# Substitutions in a minibinder against an RGS domain-containing protein

The target is an RGS domain-containing protein from Bilateria.

Target sequence: SGRAGADEVLAWGRSFERLVRSPTGRAHFRHFLRGEFSEDNLLFWLACEELRAGTDDTSLPERMRTIYEEYISILSPREVSLDSRAREAINEGMEEPGVGTFDEAQQQIYMLMQRDSYPRFLASEHYRSLLQGAPDKSTAAVSQDSRPVNPRRR

Starting binder sequence: MSRAKKIRVERFERLIKVAEKVGDEEVLEAAEIYFEQLLATDSKRERHYLIEEFRMAILEAMQ

Backbone model:
């Protein structure tokens, strides 16, 4: 819908903060991260943002436990890559719950993405296509060929 | 070794400690193989699947 997509896409290329604060930007970045097997870094960062925002009626300890089991637990398939110091700070904070328990870990993951994944996203075919306006709206693949337009009844 | 590599090694070592608690000899033997392969590869995809295979082996042994 002719929204400021081009200007917004350019802004994503100049600021990691602008990319991850944009719902549309996050969707594109998440897709890129999935191909690098690191999508959970972004999901963890978002979960920590939501914890800090305090918009959920569930108790703080329950919300923290959910984040811990999903992203910190050693056996979780979504475990994020944290150093020992960040993990120790989290484990200590789980004993006395507070909204800041995950702050150091969140910052490490943000910086990891910013310095590692983000430059590769900007160099990716995905981002380059966005700059060219290829996905105008109903996707560039929709109207031209025998795309897998699944007429699925299921 | 780089910081990223050190963190990956630490993650794998935590999984080994869980496997030791489970006590399944076949899983522990596999851990040695997975660890050597993890150190030998620069492929993000291969590292991902090595960790996933080891994690799943541990979970299966816990059943």
């Amino acid at each position: 819908s002719g929204r400021a997509g081009a200007d917004e896409v350019l802004a994503w290329g100049r600021s990691f903060e602008r990319l991850v604060r944009s719902p549309t930007g996050r969707a594109h970045f998440r897709h890129f991260l999935r191909g690098e097997f690191s999508e959970d870094n972004l999901l963890f960062w978002l979960a920590c943002e939501e914890l800090r925002a305090g918009t959920d009626d569930t108790s703080l300890p329950e919300r923290m436990r959910t984040i811990y089991e999903e992203y910190i637990s050693i056996l979780s398939p979504r475990e994020v890559s944290l150093d020992s110091r960040a993990r120790e700070a989290i484990n200590e904070g789980m004993e006395e719950p507070g909204v800041g328990t995950f702050d150091e870990a969140q910052q490490q993951i943000y910086m990891l993405m910013q310095r590692d994944s983000y430059p590769r996203f900007l160099a990716s075919e995905h981002y380059r296509s966005l700059l060219q306006g290829a996905p105008d709206k109903s996707t560039a693949a929709v109207s031209q060929d025998s795309r897998p337009v699944n007429p699925r009844r299921r | 070794m780089s910081r990223a590599k050190k963190i990956r090694v630490e993650r794998f070592e935590r999984l080994i400690k869980v496997a030791e608690k489970v006590g399944d000899e076949e899983v522990l033997e596999a851990a040695e193989i997975y660890f050597e392969q993890l150190l030998a590869t620069d492929s993000k995809r291969e590292r991902h699947y090595l960790i996933e295979e080891f994690r799943m082996a541990i979970l299966e042994a816990m059943q």

Every structure and every effect on binding described here comes from computation, not experiment.

Mutant 1. If R45M+R55W+M62Y is applied to the binder, predicted binding falls sharply. In the starting design, binder R45 rests against target F37, M62 against target L75, and R55 lies along L75 and P77 while hydrogen-bonding to the L75 backbone. The mutant cannot be placed reliably on the target. Tryptophan is unlikely to reproduce arginine's reach to the backbone, but no single substitution can be blamed.

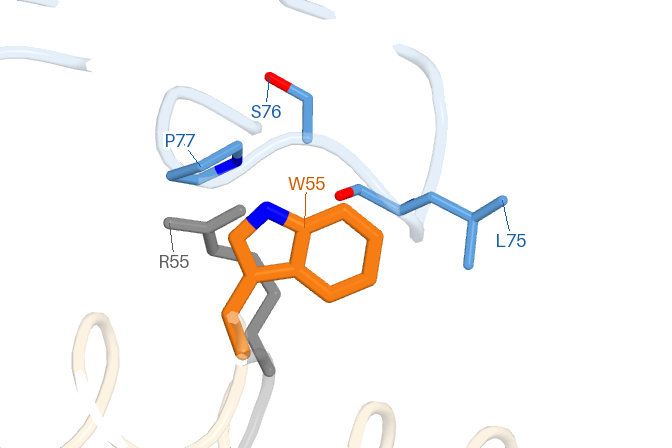
R55W near target L75, S76 and P77, with the old side chain gray, the new one orange and target residues blue. Only one of the repeated predictions is pictured each time, with dashes for its possible hydrogen bonds; only those that persist from model to model count as bonds in the text.

Mutant 2. The E10H+Y49I+R55W mutant's predicted affinity sinks far below that of the starting design. Binder E10, in helix 1, only grazes target D83 and S84, while Y49, in helix 3, lies against target F37. Again no dependable binding geometry emerges. The shared R55W draws suspicion, although removing an aromatic partner of F37 could also matter.

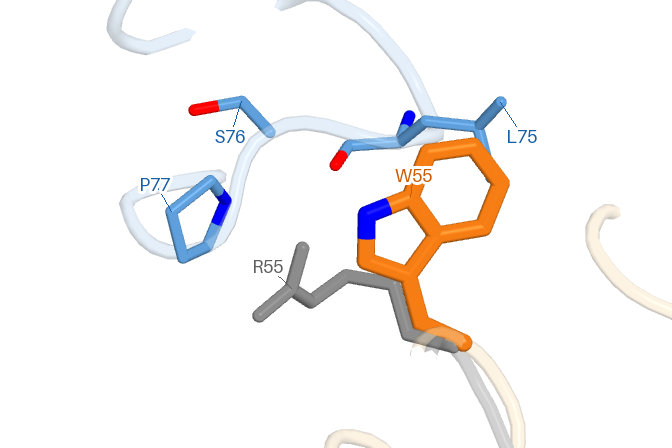
R55W beside target L75, S76 and P77, with the mutant overlaid on the earlier pose.

Mutant 3. R14W is predicted to make the binder less potent. Binder R14, in helix 1, contacts target I74 and R87 and forms a salt bridge with target E79. The mutant's placement is uncertain. Tryptophan would remove the like-charge pairing with R87, but losing the salt bridge and adding a rigid ring probably cost more.

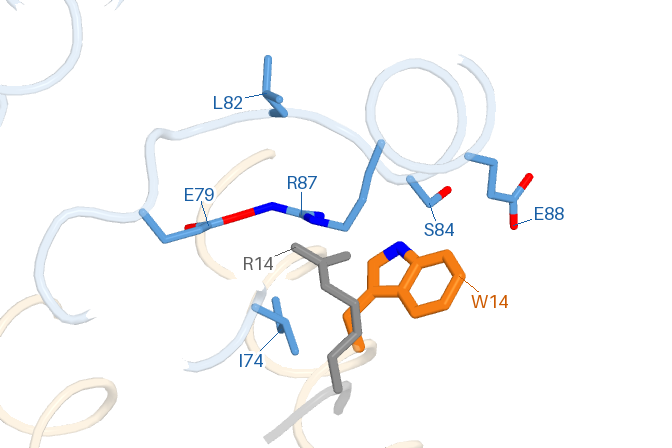
R14W among target I74, E79, L82, S84, R87 and E88.

Mutant 4. With R3H+R45K+L59M, binding is expected to stay flat. Binder position 3, previously free of the target, now brushes L112. K45 leans on target F37 as arginine did, and M59 meets target L75 more fully than leucine did. Binder L15 meanwhile loses target I74, so small gains and losses may cancel. The starting design is retained.

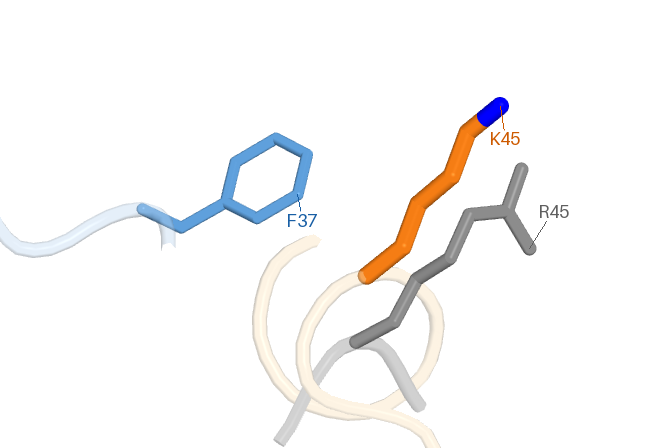
R45K next to target F37.

Mutant 5. The D42E mutant's computed affinity stays about level with that of the starting design. This binder loop position makes no lasting contact with the target as either residue. Lengthening the side chain while keeping its charge appears to matter little here.

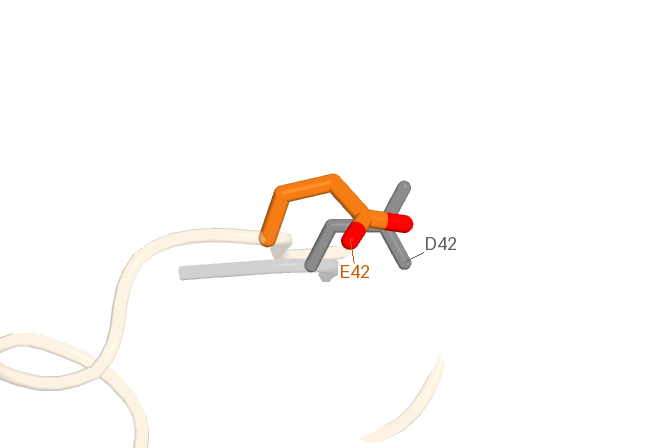
D42E, with no target residue close enough to show.

Mutant 6. A4P+I7E+R45E makes the binder far more potent in the prediction, and this becomes the best design so far. Near the start of helix 1, binder P4 reaches target D116, which alanine did not, and position 7 moves from target S81 to L112. E45 keeps the contact with target F37.

Unchanged binder residues also shift. R3 meets target D116, R11 adds a hydrogen bond to the S76 backbone and K44 forms a salt bridge with E36, while R14 stops packing against R87. This suggests that the binder settles differently on the target, though no individual substitution can be credited.

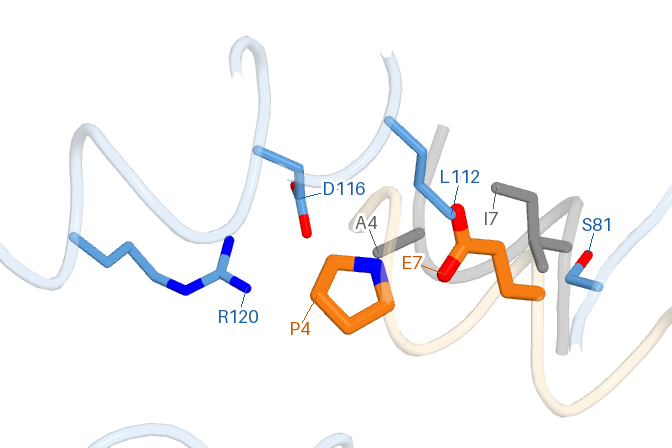
I7E and A4P near target S81, L112, D116 and R120, with the old binder overlaid on the new pose.

Mutant 7. If E7K is applied to the best design so far, predicted binding hardly changes, and E7 is kept. Binder K7 touches target L112, as glutamate does, and also S81. Tolerance of this charge reversal suggests that the negative charge at position 7 is not what drives the preceding gain.

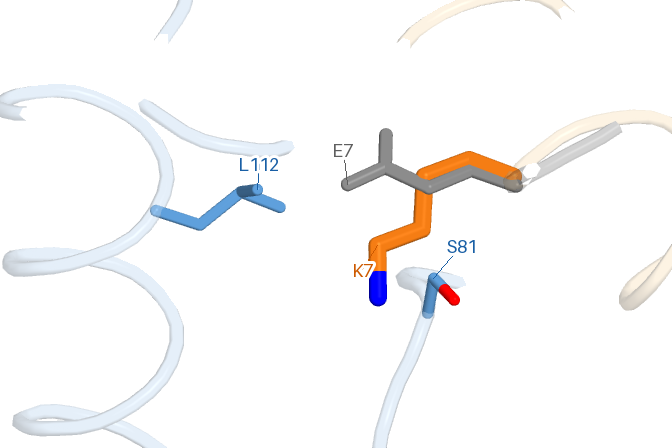
E7K beside target S81 and L112.

Mutant 8. The R47Q mutant's predicted affinity rises above that of the best design so far, which it replaces. Neither residue at this helix 3 position holds a contact with the target. Elsewhere, binder R8 gains a hydrogen bond to the backbone of target E36. Binder K44 exchanges its E36 salt bridge for a hydrogen bond to the G35 backbone and is no longer close to the like-charged target R120. The benefit seems indirect, and the contacts do not show how it arises from position 47.

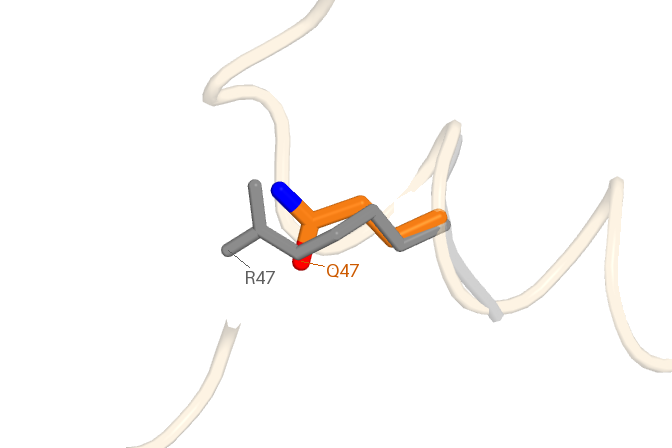
R47Q, with no target residue near enough to be drawn.

Mutant 9. R8K+R55M+I58L is predicted to leave the binder much less potent than the best design so far. Binder R8 and R55 hydrogen-bond to the target backbone at E36 and L75, respectively, and I58 rests on L75. The mutant has no well-defined placement. Methionine cannot donate the hydrogen bond and lysine is shorter than arginine, so either change might be responsible, and I58L cannot be excluded.

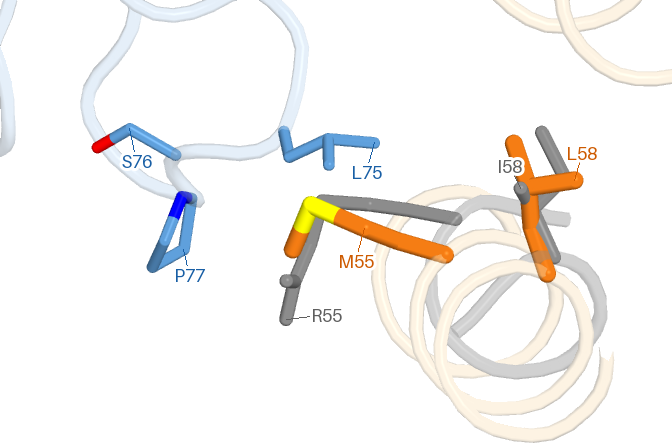
R55M and I58L near target L75, S76 and P77.

Mutant 10. With R11Q, modelled binding drops steeply. Binder R11, in helix 1, lies against target E79, forms a salt bridge with it and hydrogen-bonds to the S76 backbone. The shorter, neutral glutamine only skims E79. The contacts of binder K44 with target G35 and binder I58 with target L75 also disappear, suggesting that R11 helps position the whole binder.

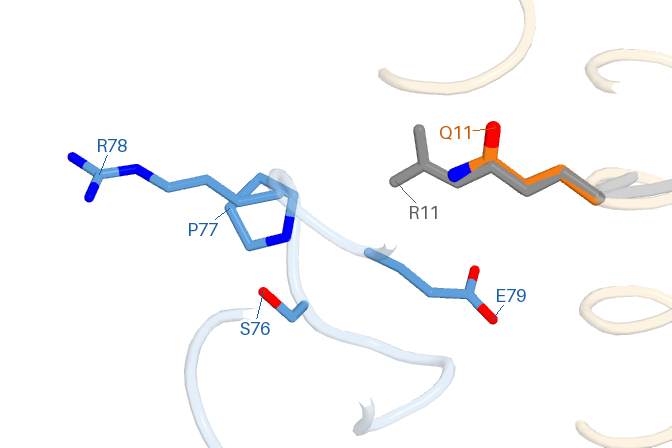
R11Q facing target S76, P77, R78 and E79.

Mutant 11. The R8W mutant's affinity is expected to lie well below that of the best design so far. Binder W8 settles against target F37, but the hydrogen bond to the E36 backbone is gone, as is that from binder K44 to target G35. An added aromatic contact apparently does not make up for these polar ones.

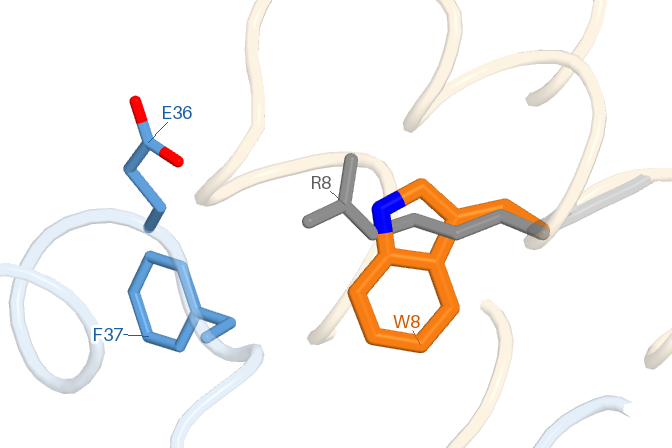
R8W beside target E36 and F37.

Mutant 12. E52Y greatly reduces the binder's predicted potency. Binder E52, in helix 3, is only at the fringe of target P77, and tyrosine finds no stable target contact. Binder I58 also loses target L75. The bulky ring or the missing charge may disturb how helix 3 sits, but the contacts do not explain so large an effect.

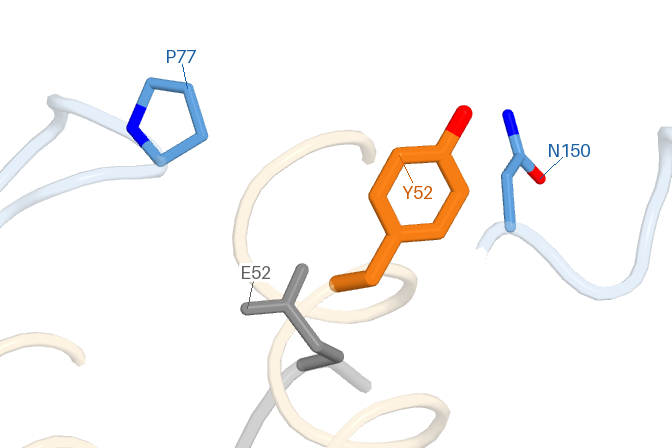
E52Y with target P77 and N150.

Mutant 13. If E45A+R55T+M62S is applied, computed binding goes down sharply. Each substitution shortens a helix 3 side chain that touches the target: binder E45 at F37, R55 at L75 and P77, and M62 at L75. No trustworthy complex results. The smaller residues probably cover these hydrophobic surfaces poorly, and threonine is unlikely to reach the L75 backbone, but the effects cannot be separated.

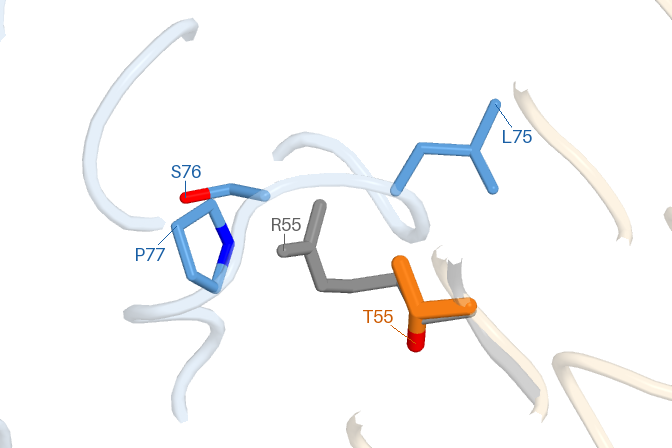
R55T near target L75, S76 and P77, with the mutant superposed on the earlier pose.

Mutant 14. The R8I mutant's predicted affinity falls far short of that of the best design so far. Binder I8 makes no persistent contact, so the hydrogen bond to the backbone of target E36 is lost. As with R8W, binder K44 also releases target G35. Both results suggest that position 8 needs a long, flexible hydrogen-bond donor rather than hydrophobic surface.

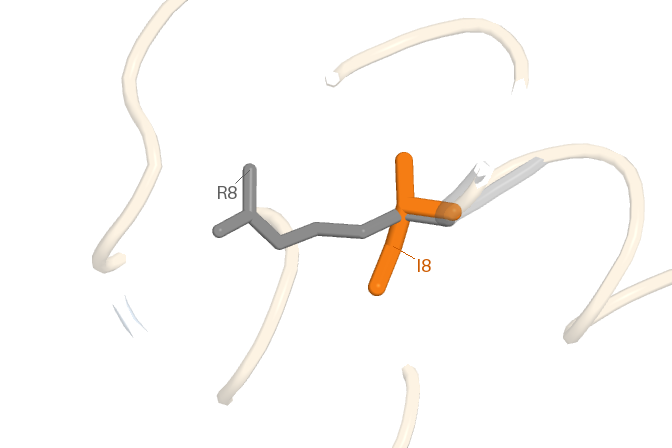
R8I, with the old binder overlaid on the new pose and no target residue close enough to show.

Mutant 15. R3K+E7I+R55E is expected to make the binder far less potent. In the best design so far, binder R3 contacts target L112 and D116, E7 now hydrogen-bonds to target S81, and R55 holds the L75 backbone. The mutant's position on the target is unresolved. Isoleucine cannot hydrogen-bond through its side chain, and glutamate is a poor partner for a backbone carbonyl. Loss of R55 again accompanies a large decline, though not in isolation.

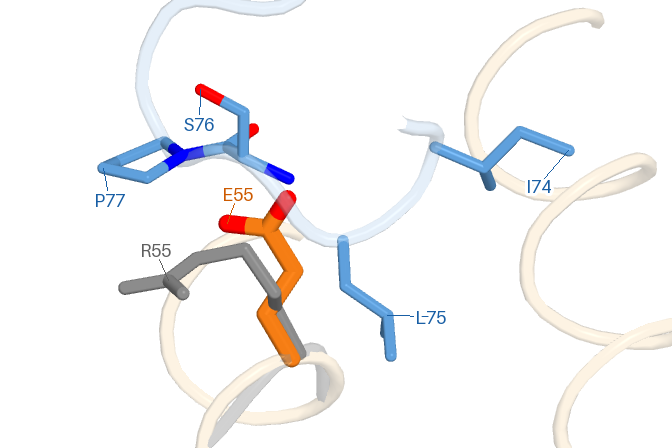
R55E near target I74, L75, S76 and P77, with the mutant overlaid on the earlier pose.

Mutant 16. With R11F, predicted binding declines steeply. Phenylalanine can supply neither binder R11's salt bridge with target E79 nor its hydrogen bond to the S76 backbone, and the mutant cannot be positioned with confidence. Together with R11Q, this suggests that neither neutral polarity nor bulk replaces arginine's charge and reach.

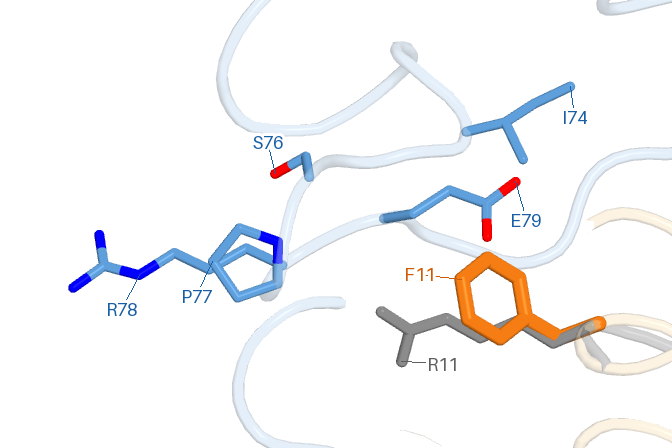
R11F near target I74, S76, P77, R78 and E79, with the mutant superposed on the earlier pose.

Mutant 17. The L15F mutant's modelled affinity sinks far below that of the best design so far. Binder L15, in helix 1, touches target I74, and phenylalanine extends to L75 as well. Binder P4 gains target D116 and R8 gains a hydrogen bond to the F37 backbone. However, binder V18 loses both I74 and L75, and K44 loses G35. The larger ring probably props the helix away from a patch that leucine and valine share comfortably.

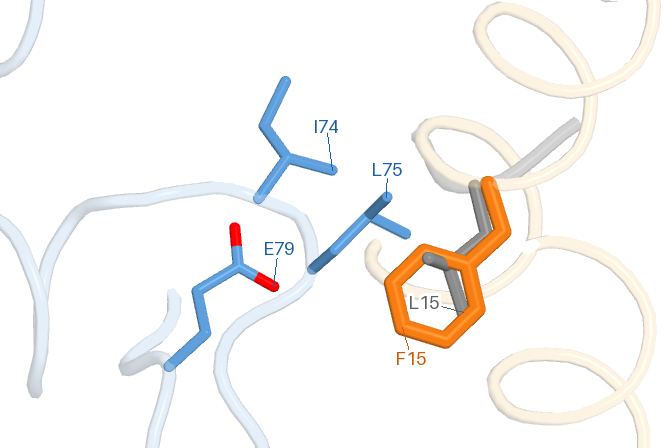
L15F near target I74, L75 and E79.

Mutant 18. E45D leaves the binder about equally potent in the prediction and is not carried forward. Binder D45 rests against target F37 just as glutamate does. Arginine and lysine also make this contact, so it seems to require no particular charge and to tolerate some shortening.

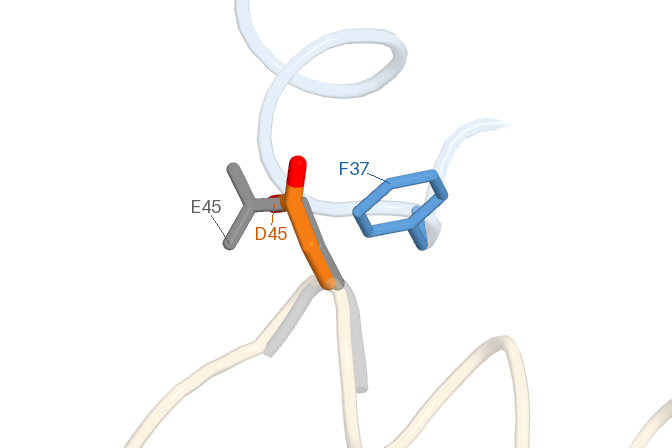
E45D next to target F37.

The best design overall is mutant 8, which carries A4P+I7E+R45E+R47Q. It is predicted to bind far better than the starting design, with a confidently modelled interface.

Final binder sequence: MSRPKKERVERFERLIKVAEKVGDEEVLEAAEIYFEQLLATDSKEEQHYLIEEFRMAILEAMQ

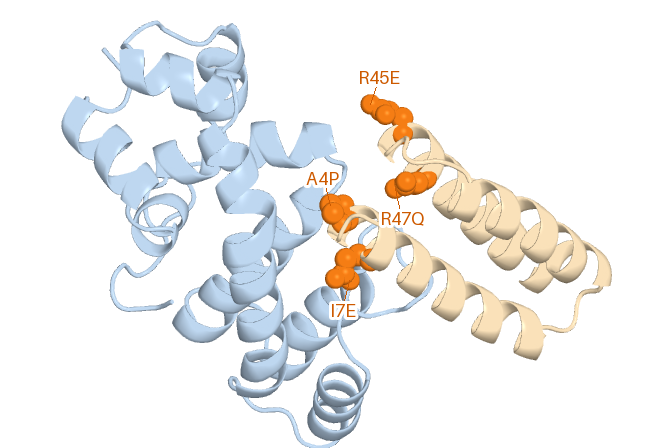
The final complex, with the target pale blue, the binder pale orange and side chains that differ from the start as orange spheres.

The predictions favor a binder that uses helices 1 and 3 to span the target's I74–S81 loop and its G35–F37 segment, with long polar side chains reaching exposed backbone. The clearest preferences are for arginine at binder position 11, facing target S76 and E79, and at position 8, facing E36. R14 also pairs with E79 and is preferred to tryptophan. R55, at target L75 and P77, appears worth keeping, although it is only ever replaced alongside other changes. Binder K44 bonds to the G35 backbone, a contact lost in several weaker mutants.

Around these polar contacts, the models favor aliphatic packing: binder L15 and V18 on target I74, and V18, I58, L59 and M62 on L75. Binder K44, E45 and H48 cover target F37, and R3 lies against L112 and D116. Position 7 accepts glutamate or lysine and position 45 either acid, while glutamine is favored over arginine at the noncontacting position 47. The predictions argue against removing the arginines that hold the target, and against large aromatic residues at positions 8, 11, 14, 15 and 52, even where a ring adds a contact.